Side-chain swaps in a minibinder against a Desulfovibrionaceae thioesterase domain-containing protein

A binder at this site must cover nonpolar side chains without stranding the charged and polar groups among them, which give up water when a partner arrives. The target, a thioesterase domain-containing protein from Desulfovibrionaceae, presents a mixed surface of helices, loops and a β-strand edge. The starting design is a 64-residue minibinder. All structures and effects on binding described here come from computation, not measurement.

Target sequence: MLTLEEIRAHFRRHDPVSSSLGIEVLDVGREYSLVEMPPHGCQLNGMGAVHDGAVFILADVAFAALSNANGLYCTNAQTSISFVRSGRVGPLRGEARVLRSGKLLSTYEVRVTDAEGGLVAVATITGYGVGARLPLGDA

Starting binder sequence: SDALHKAILSLPSQPPLGEDEVRILDVLQTKDEDGNIVIKIRVILTYVKDGKVKQKIDDYVFRN

Here is the predicted structure of the unmutated complex.
């Protein structure tokens, strides 16, 4: 299992989009992760993307933090997402949970909530494990 | 992945009629025979035509 700081460092080095949105990994367990996007990340300045795109990226980071916590690549092969309420300015949180873990294919649920705990979106994500090691930068 | 996040950010936010809405439904990430990342994003596009609200499903495909 990678440490929380190793996971945070990985996103800082290899995912400039999540870094530009200010997304931080707050916690990672064996079957759970928690990430947060601060208020300024909800605003996709000048790029033409909708607010829903930032919500999707937050959900994907929650998935990636959990699914790659063992130090091996797991890619997002497929996501289905439902937006249940408009994203508001304010911190958003993503919580990923393992629904099923297999050798190559795995399934996760991510719930995105606003600062008041209201449900913003729910995603189901299929992860594909390829056996390659994550590039940690310092290794 | 960075490619996936860049593809999401490249979706149109202002459809041709100015009042349209793009809502992500499904995202698929795979590789082609040459090993290039292929990302397909399926959306519902809501737009106004002749004063009526209309919807269609559309796909955006990104290759890296």
């Amino acid at each position: 299992m990678l440490t929380l700081e190793e996971i945070r460092a990985h996103f800082r080095r290899h995912d400039p989009v999540s870094s530009s949105l200010g997304i931080e990994v707050l916690d990672v367990g064996r079957e759970y992760s928690l990430v947060e996007m601060p208020p300024h990340g909800c605003q996709l300045n000048g790029m033409g993307a909708v607010h829903d795109g930032a919500v999707f990226i937050l959900a994907d980071v929650a998935f990636a933090a959990l699914s790659n916590a063992n130090g091996l690549y797991c890619t997002n092969a497929q996501t289905s997402i439902s937006f249940v309420r408009s994203g508001r300015v304010g911190p958003l949180r993503g919580e990923a949970r393992v629904l099923r873990s297999g050798k190559l294919l795995s399934t996760y649920e991510v719930r995105v909530t606003d600062a008041e705990g209201g449900l913003v979106a729910v995603a189901t994500i299929t992860g594909y494990g390829v056996g390659a090691r994550l590039p940690l930068g310092d290794a | 992945s960075d490619a996936l996040h860049k593809a999401i950010l490249s979706l149109p936010s202002q459809p041709p009629l100015g009042e349209d809405e793009v809502r992500i439904l499904d995202v698929l990430q795979t590789k082609d025979e040459d090993g290039n990342i292929v990302i397909k994003i399926r959306v519902i596009l809501t737009y106004v035509k002749d004063g009526k609200v209309k919807q269609k499903i559309d796909d955006y495909v990104f290759r890296n």

Every swap is in the binder. Each mutant is made from and compared with the working design, the best one so far, which is initially the starting sequence.

The mutant with L4->E and I24->V is expected to be a much weaker binder. Binder L4 originally rests against target F56 and N76, and binder I24 against target I81 and F83. The mutant cannot be placed reliably, so its contacts are unknown. A carboxylate beside an aromatic ring and a shorter strand side chain could each be costly.

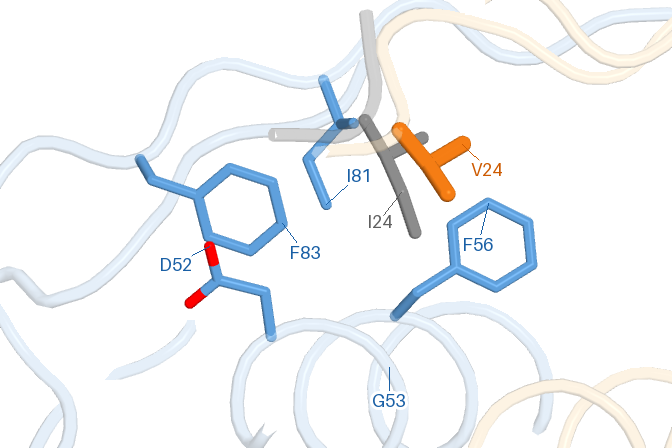
I24->V overlaid on the earlier pose near target I81 and F83, with the old side chain gray, the new one orange and target residues blue. Only one of the repeated predictions is pictured each time, with dashes for its possible hydrogen bonds; the text goes by what most predictions agree on, which may be fewer bonds.

Pairing L9->N with L11->V is predicted to give a far weaker binder. Binder L9 covers target V17 and I57, whereas binder L11 has no consistent partner, and the mutant has no dependable binding geometry. A polar amide plausibly suits that nonpolar patch poorly, although the valine may contribute.

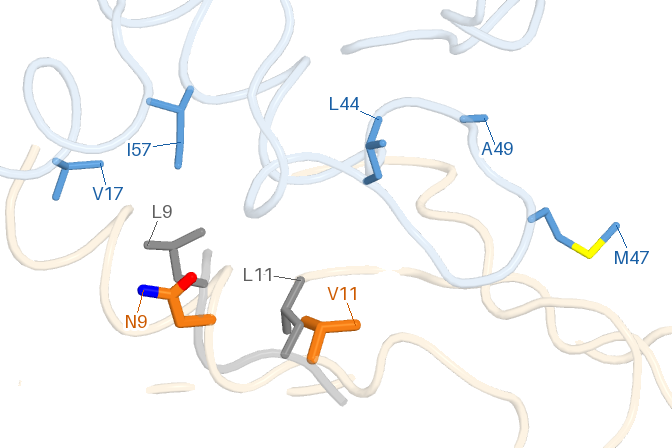
L9->N and L11->V, with target V17, L44, M47, A49 and I57.

With H5->F alone, a much weaker binder is expected. Binder H5 hydrogen-bonds to target D15 and D60 while lying against V17 and I57. Phenylalanine retains a ring but lacks the nitrogens for those bonds, which may explain why no convincing complex emerges.

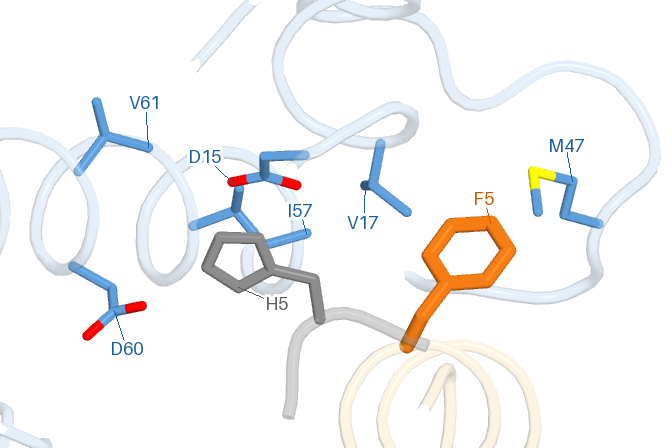
H5->F overlaid on the earlier pose, near target D15, V17, I57 and D60.

The R23->E mutant is expected to be a far weaker binder. Binder R23 forms a salt bridge with target D52 and leans on target F83. The mutant's placement is uncertain, but reversing the charge would presumably turn attraction into repulsion.

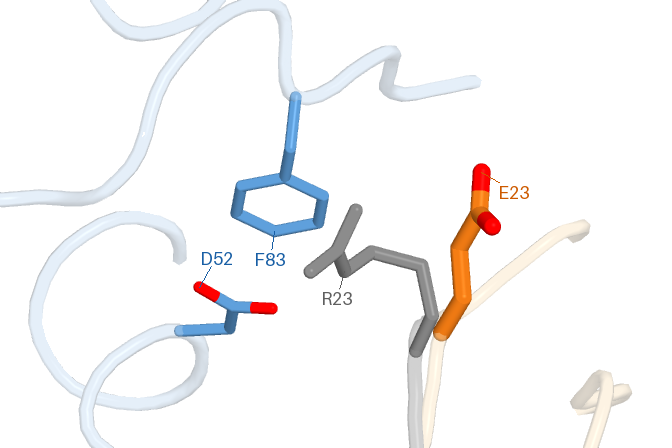
R23->E overlaid on the earlier pose, beside target D52 and F83.

L25->I yields a predicted stronger binder and enters the working design. Both residues form a backbone hydrogen bond with target I81, but isoleucine also reaches target F83, and its β-branched shape generally suits strands. Elsewhere, binder L9 gains contact with target G53, binder L17 with target F83, and binder L11 makes a backbone hydrogen bond to target H51. Binder I24 leaves target I81 and F83, so the benefit may reflect a broader resettling of the interface.

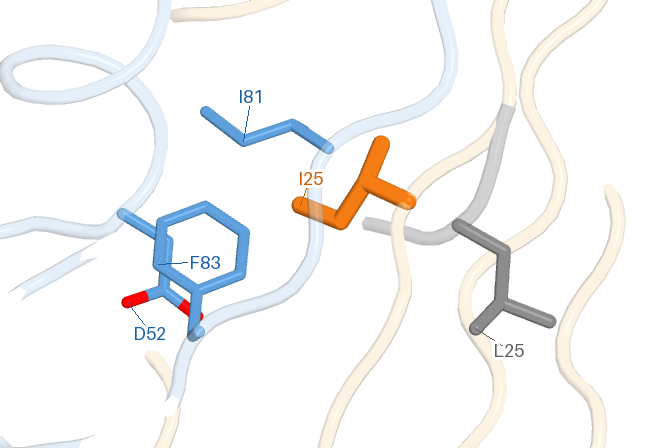
L25->I, with target D52, I81 and F83.

Together, L11->Q and S13->L are expected to make a much weaker binder. Beforehand, binder L11 bonds through its backbone to target H51, which binder S13 only grazes. Afterward, there is no trustworthy arrangement to inspect. The loop may change shape, but neither swap can be singled out.

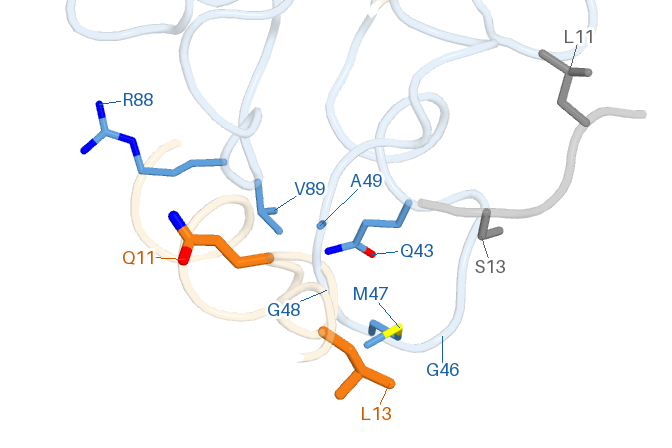
L11->Q and S13->L overlaid on the earlier pose, with target Q43, M47, A49 and R88.

Combining I8->M with I24->T gives an expected stronger binder, and both swaps are carried forward. Binder M8 keeps the isoleucine's contacts with target G53 and F56 but not I57, and binder L9 loses target G53. Binder T24 hydrogen-bonds to target S82, which I24 merely rests against in the preceding design. Matching hydroxyl with hydroxyl may help, as may methionine's flexibility, but their shares are unresolved.

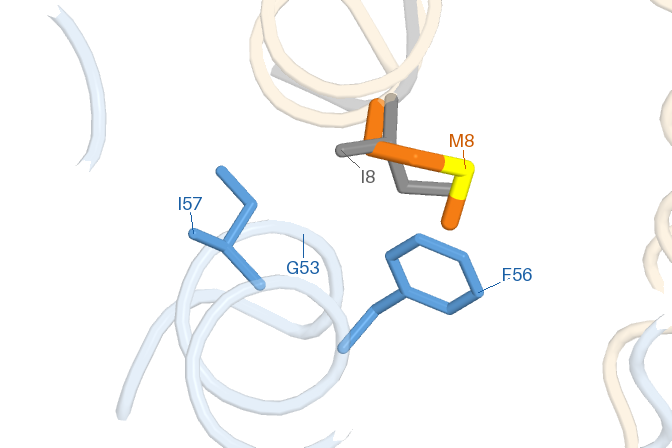
I8->M, with target G53, F56 and I57.

For H5->V with D26->H, the prediction is a far weaker binder. Valine still touches target V17 and I57 but forfeits the hydrogen bonds to target D15 and D60. Binder D2 also parts from target D15 and P16, and binder L9 from target V17. Either residue at binder position 26 bonds to target S80, so suspicion falls mainly on losing H5, consistent with H5->F.

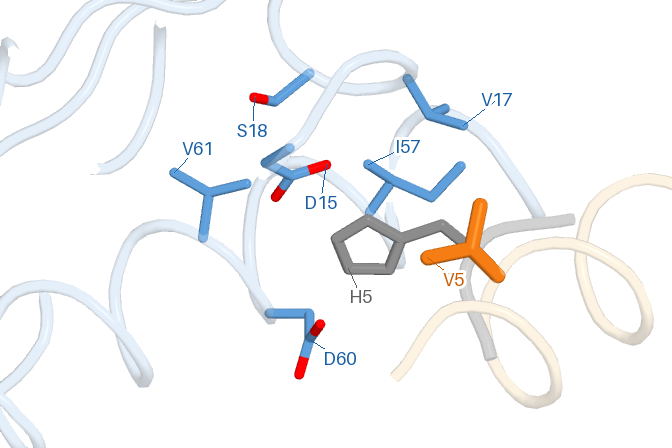
H5->V, with target D15, V17, I57 and D60.

The mutant carrying M8->P and S13->H is expected to be a much weaker binder. Binder H13 turns serine's faint contacts with target N45 and H51 into close ones, and hydrogen-bonds to target N45 and the Q43 backbone. Proline still meets target G53 and F56, yet binder D2 loses target P16 and binder L9 loses target V17. Lacking an amide hydrogen, proline may distort the helix enough to outweigh any gain in the loop.

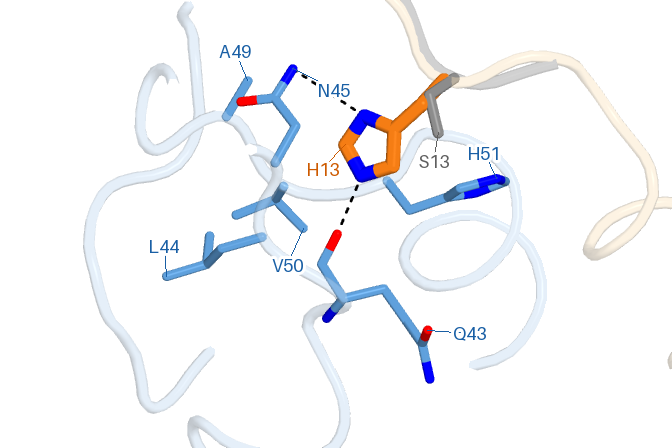
S13->H, with target Q43, N45 and H51.

M8->I together with Q14->I is predicted to produce a far weaker binder. Binder I8 regains target I57 alongside G53 and F56, while binder I14 only brushes target H51 and D52, much as glutamine brushes D52. The backbone bond from binder L11 to target H51 disappears. A disturbed loop is one possible cause, and this pair does not isolate the value of methionine.

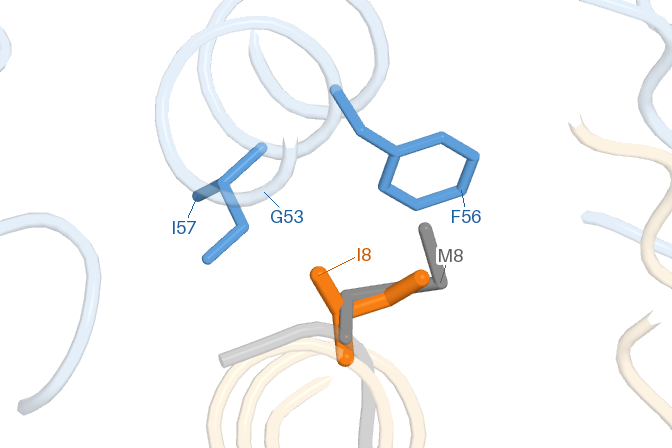
M8->I, with target G53, F56 and I57.

On its own, L4->G is expected to leave a much weaker binder. Glycine offers nothing to replace leucine against target F56 and N76, and binder Q29 loses its hydrogen bond to the target N76 backbone. Lost nonpolar contact is the likely cause, perhaps compounded by glycine's poor helix propensity.

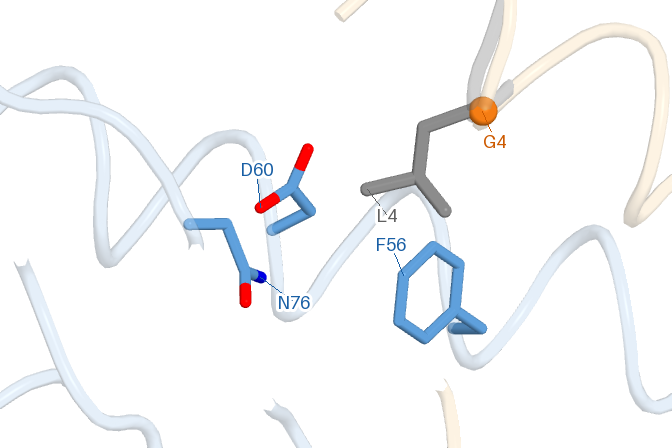
L4->G, with target F56, D60 and N76.

With V22->I and L45->F, the mutant is expected to be a stronger binder and becomes the working design. Binder V22 scarcely reaches target F83, whereas the longer isoleucine settles against target V84. Neither residue at binder position 45 holds a target contact. The added nonpolar contact is an appealing explanation, although phenylalanine could act through the binder's own fold.

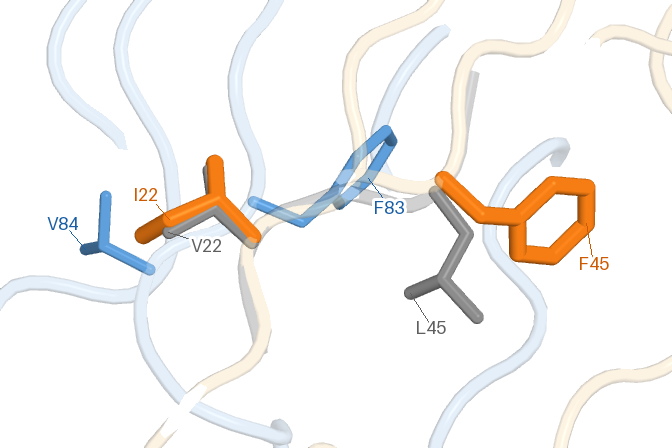
V22->I and L45->F, with target F83 and V84.

The swaps I44->T and I57->T leave predicted binding about unchanged and are not kept. They sit on the binder's second and third strands, with no lasting target contact before or after, which may explain the tolerance. Binder I25 loses its contact with target D52 at no evident cost.

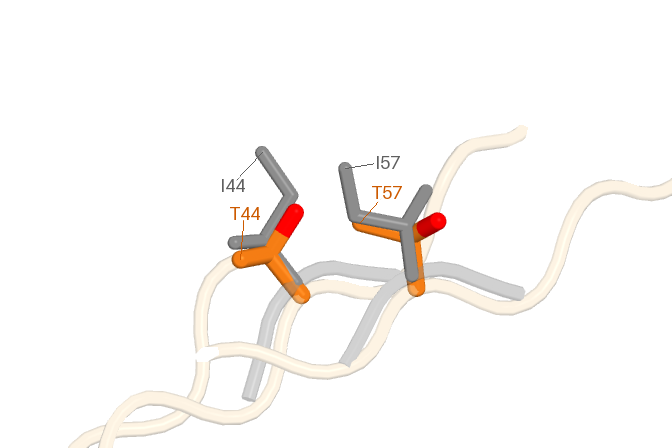
I44->T and I57->T in the binder, with no target residue near enough to draw.

L11->F is expected to give a weaker binder. The backbone bond to target H51 survives, the ring adds contacts with target H51, D52 and G53, and binder M8 gains target I57. These additions do not explain the decline, though a bulky ring might hinder solvation of the target aspartate. More contact need not mean better predicted binding.

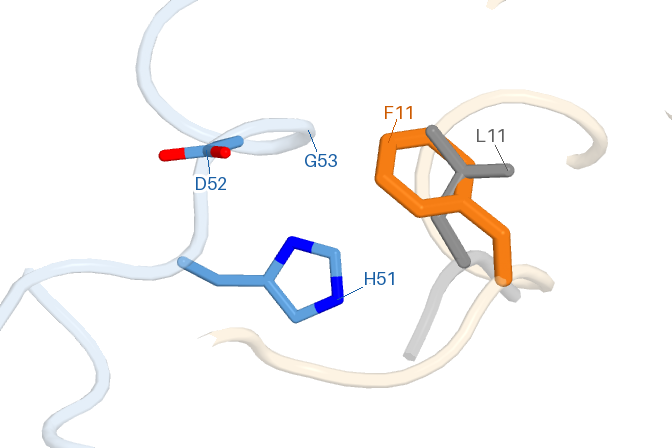
L11->F, with target H51, D52 and G53.

When Q14->E accompanies V27->F, a far weaker binder is predicted. Binder positions 14 and 27 keep their backbone bonds to target N45 and T79, respectively. Valine lies against target F56, and phenylalanine additionally spreads over target N76, Q78 and T79. Binder D26 gains packing against target S80, while binder I25 loses target D52. The ring may crowd the paired strands, or the glutamate may be unwelcome near target D52.

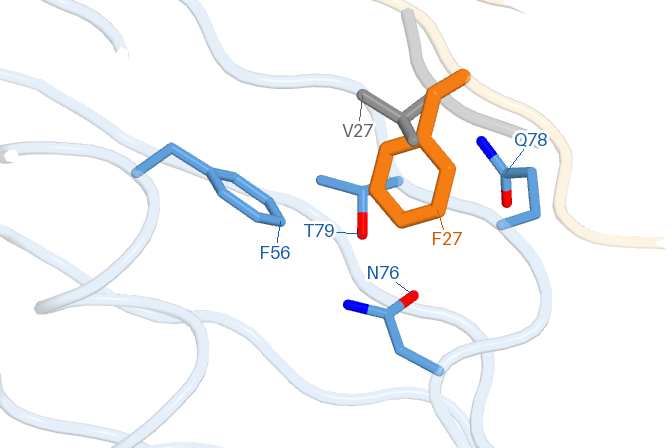
V27->F, with target F56, N76, Q78 and T79.

The P12->H mutant is expected to be a weaker binder. Both residues only skim target H51, so the contacts offer no explanation. Proline's rigidity may help hold the binder loop in shape.

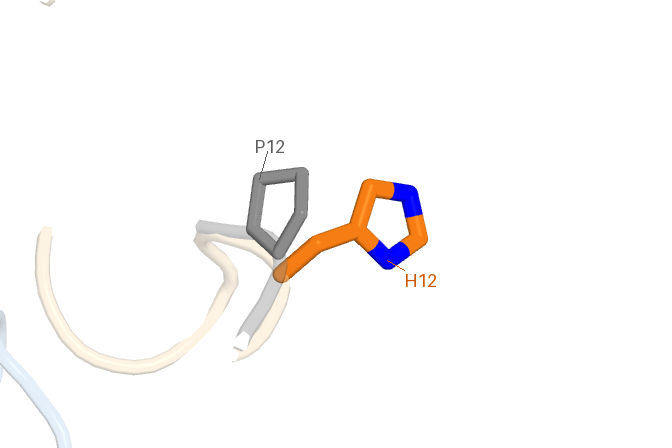
P12->H in the binder, with no target residue near enough to draw.

Introducing L4->F and L9->K results in a predicted much weaker binder. Binder F4 retains target F56 and N76 and adds D60. Lysine trades leucine's close fit on target V17 and I57 for glancing contacts with those residues and target S20 and H51, and binder M8 loses target G53. As with L9->N, a polar group at a nonpolar patch is a plausible fault, but neither swap at position 9 is tested alone.

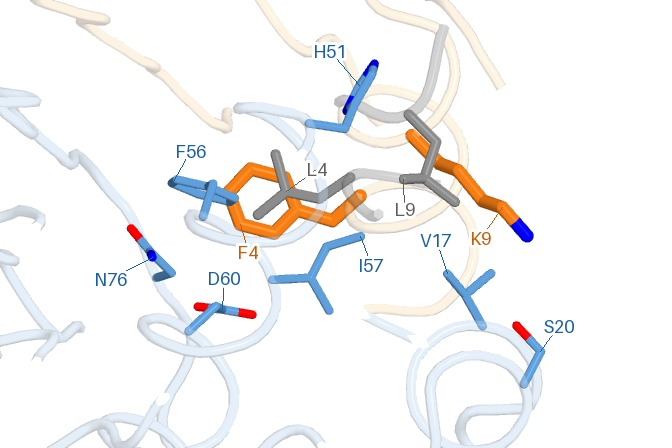
L4->F and L9->K, with target V17, F56, I57, D60 and N76.

The best design overall carries I8->M, V22->I, I24->T, L25->I and L45->F. It is expected to be a far stronger binder than the starting design, and its interface is modelled with confidence.

Final binder sequence: SDALHKAMLSLPSQPPLGEDEIRTIDVLQTKDEDGNIVIKIRVIFTYVKDGKVKQKIDDYVFRN

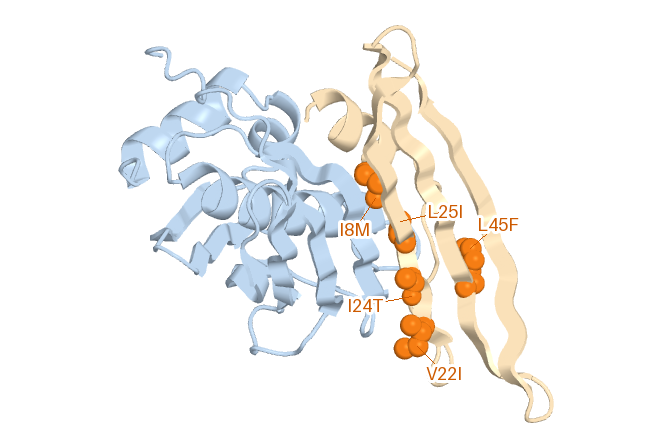
The whole final complex, with the target pale blue, the binder pale orange and side chains that differ from the start as orange spheres.

The predictions favor a binder that lays a helix over target V17, F56 and I57 and pairs a strand with the target's strand edge. On the binder helix, they favor leucines at 4 and 9, a nonpolar residue such as methionine at 8, and histidine at 5 to bond with target D15 and D60. On the binder strand, positions 23, 25, 27 and 29 make backbone bonds to target F83, I81, T79 and A77. The preferred strand has arginine at 23 opposite target D52, isoleucines at 22 and 25 against target V84 and F83, threonine at 24 beside target S82, and a compact valine at 27, although only the choices at 23 and 25 rest on single swaps. In the binder loop, L11 and P12 are best retained. The predictions argue against removing the hydrogen-bonding ring at binder position 5, reversing the charge at 23 or stripping the side chain from 4, and, less directly, against polar residues at 4 or 9, proline in the helix and extra bulk at 27.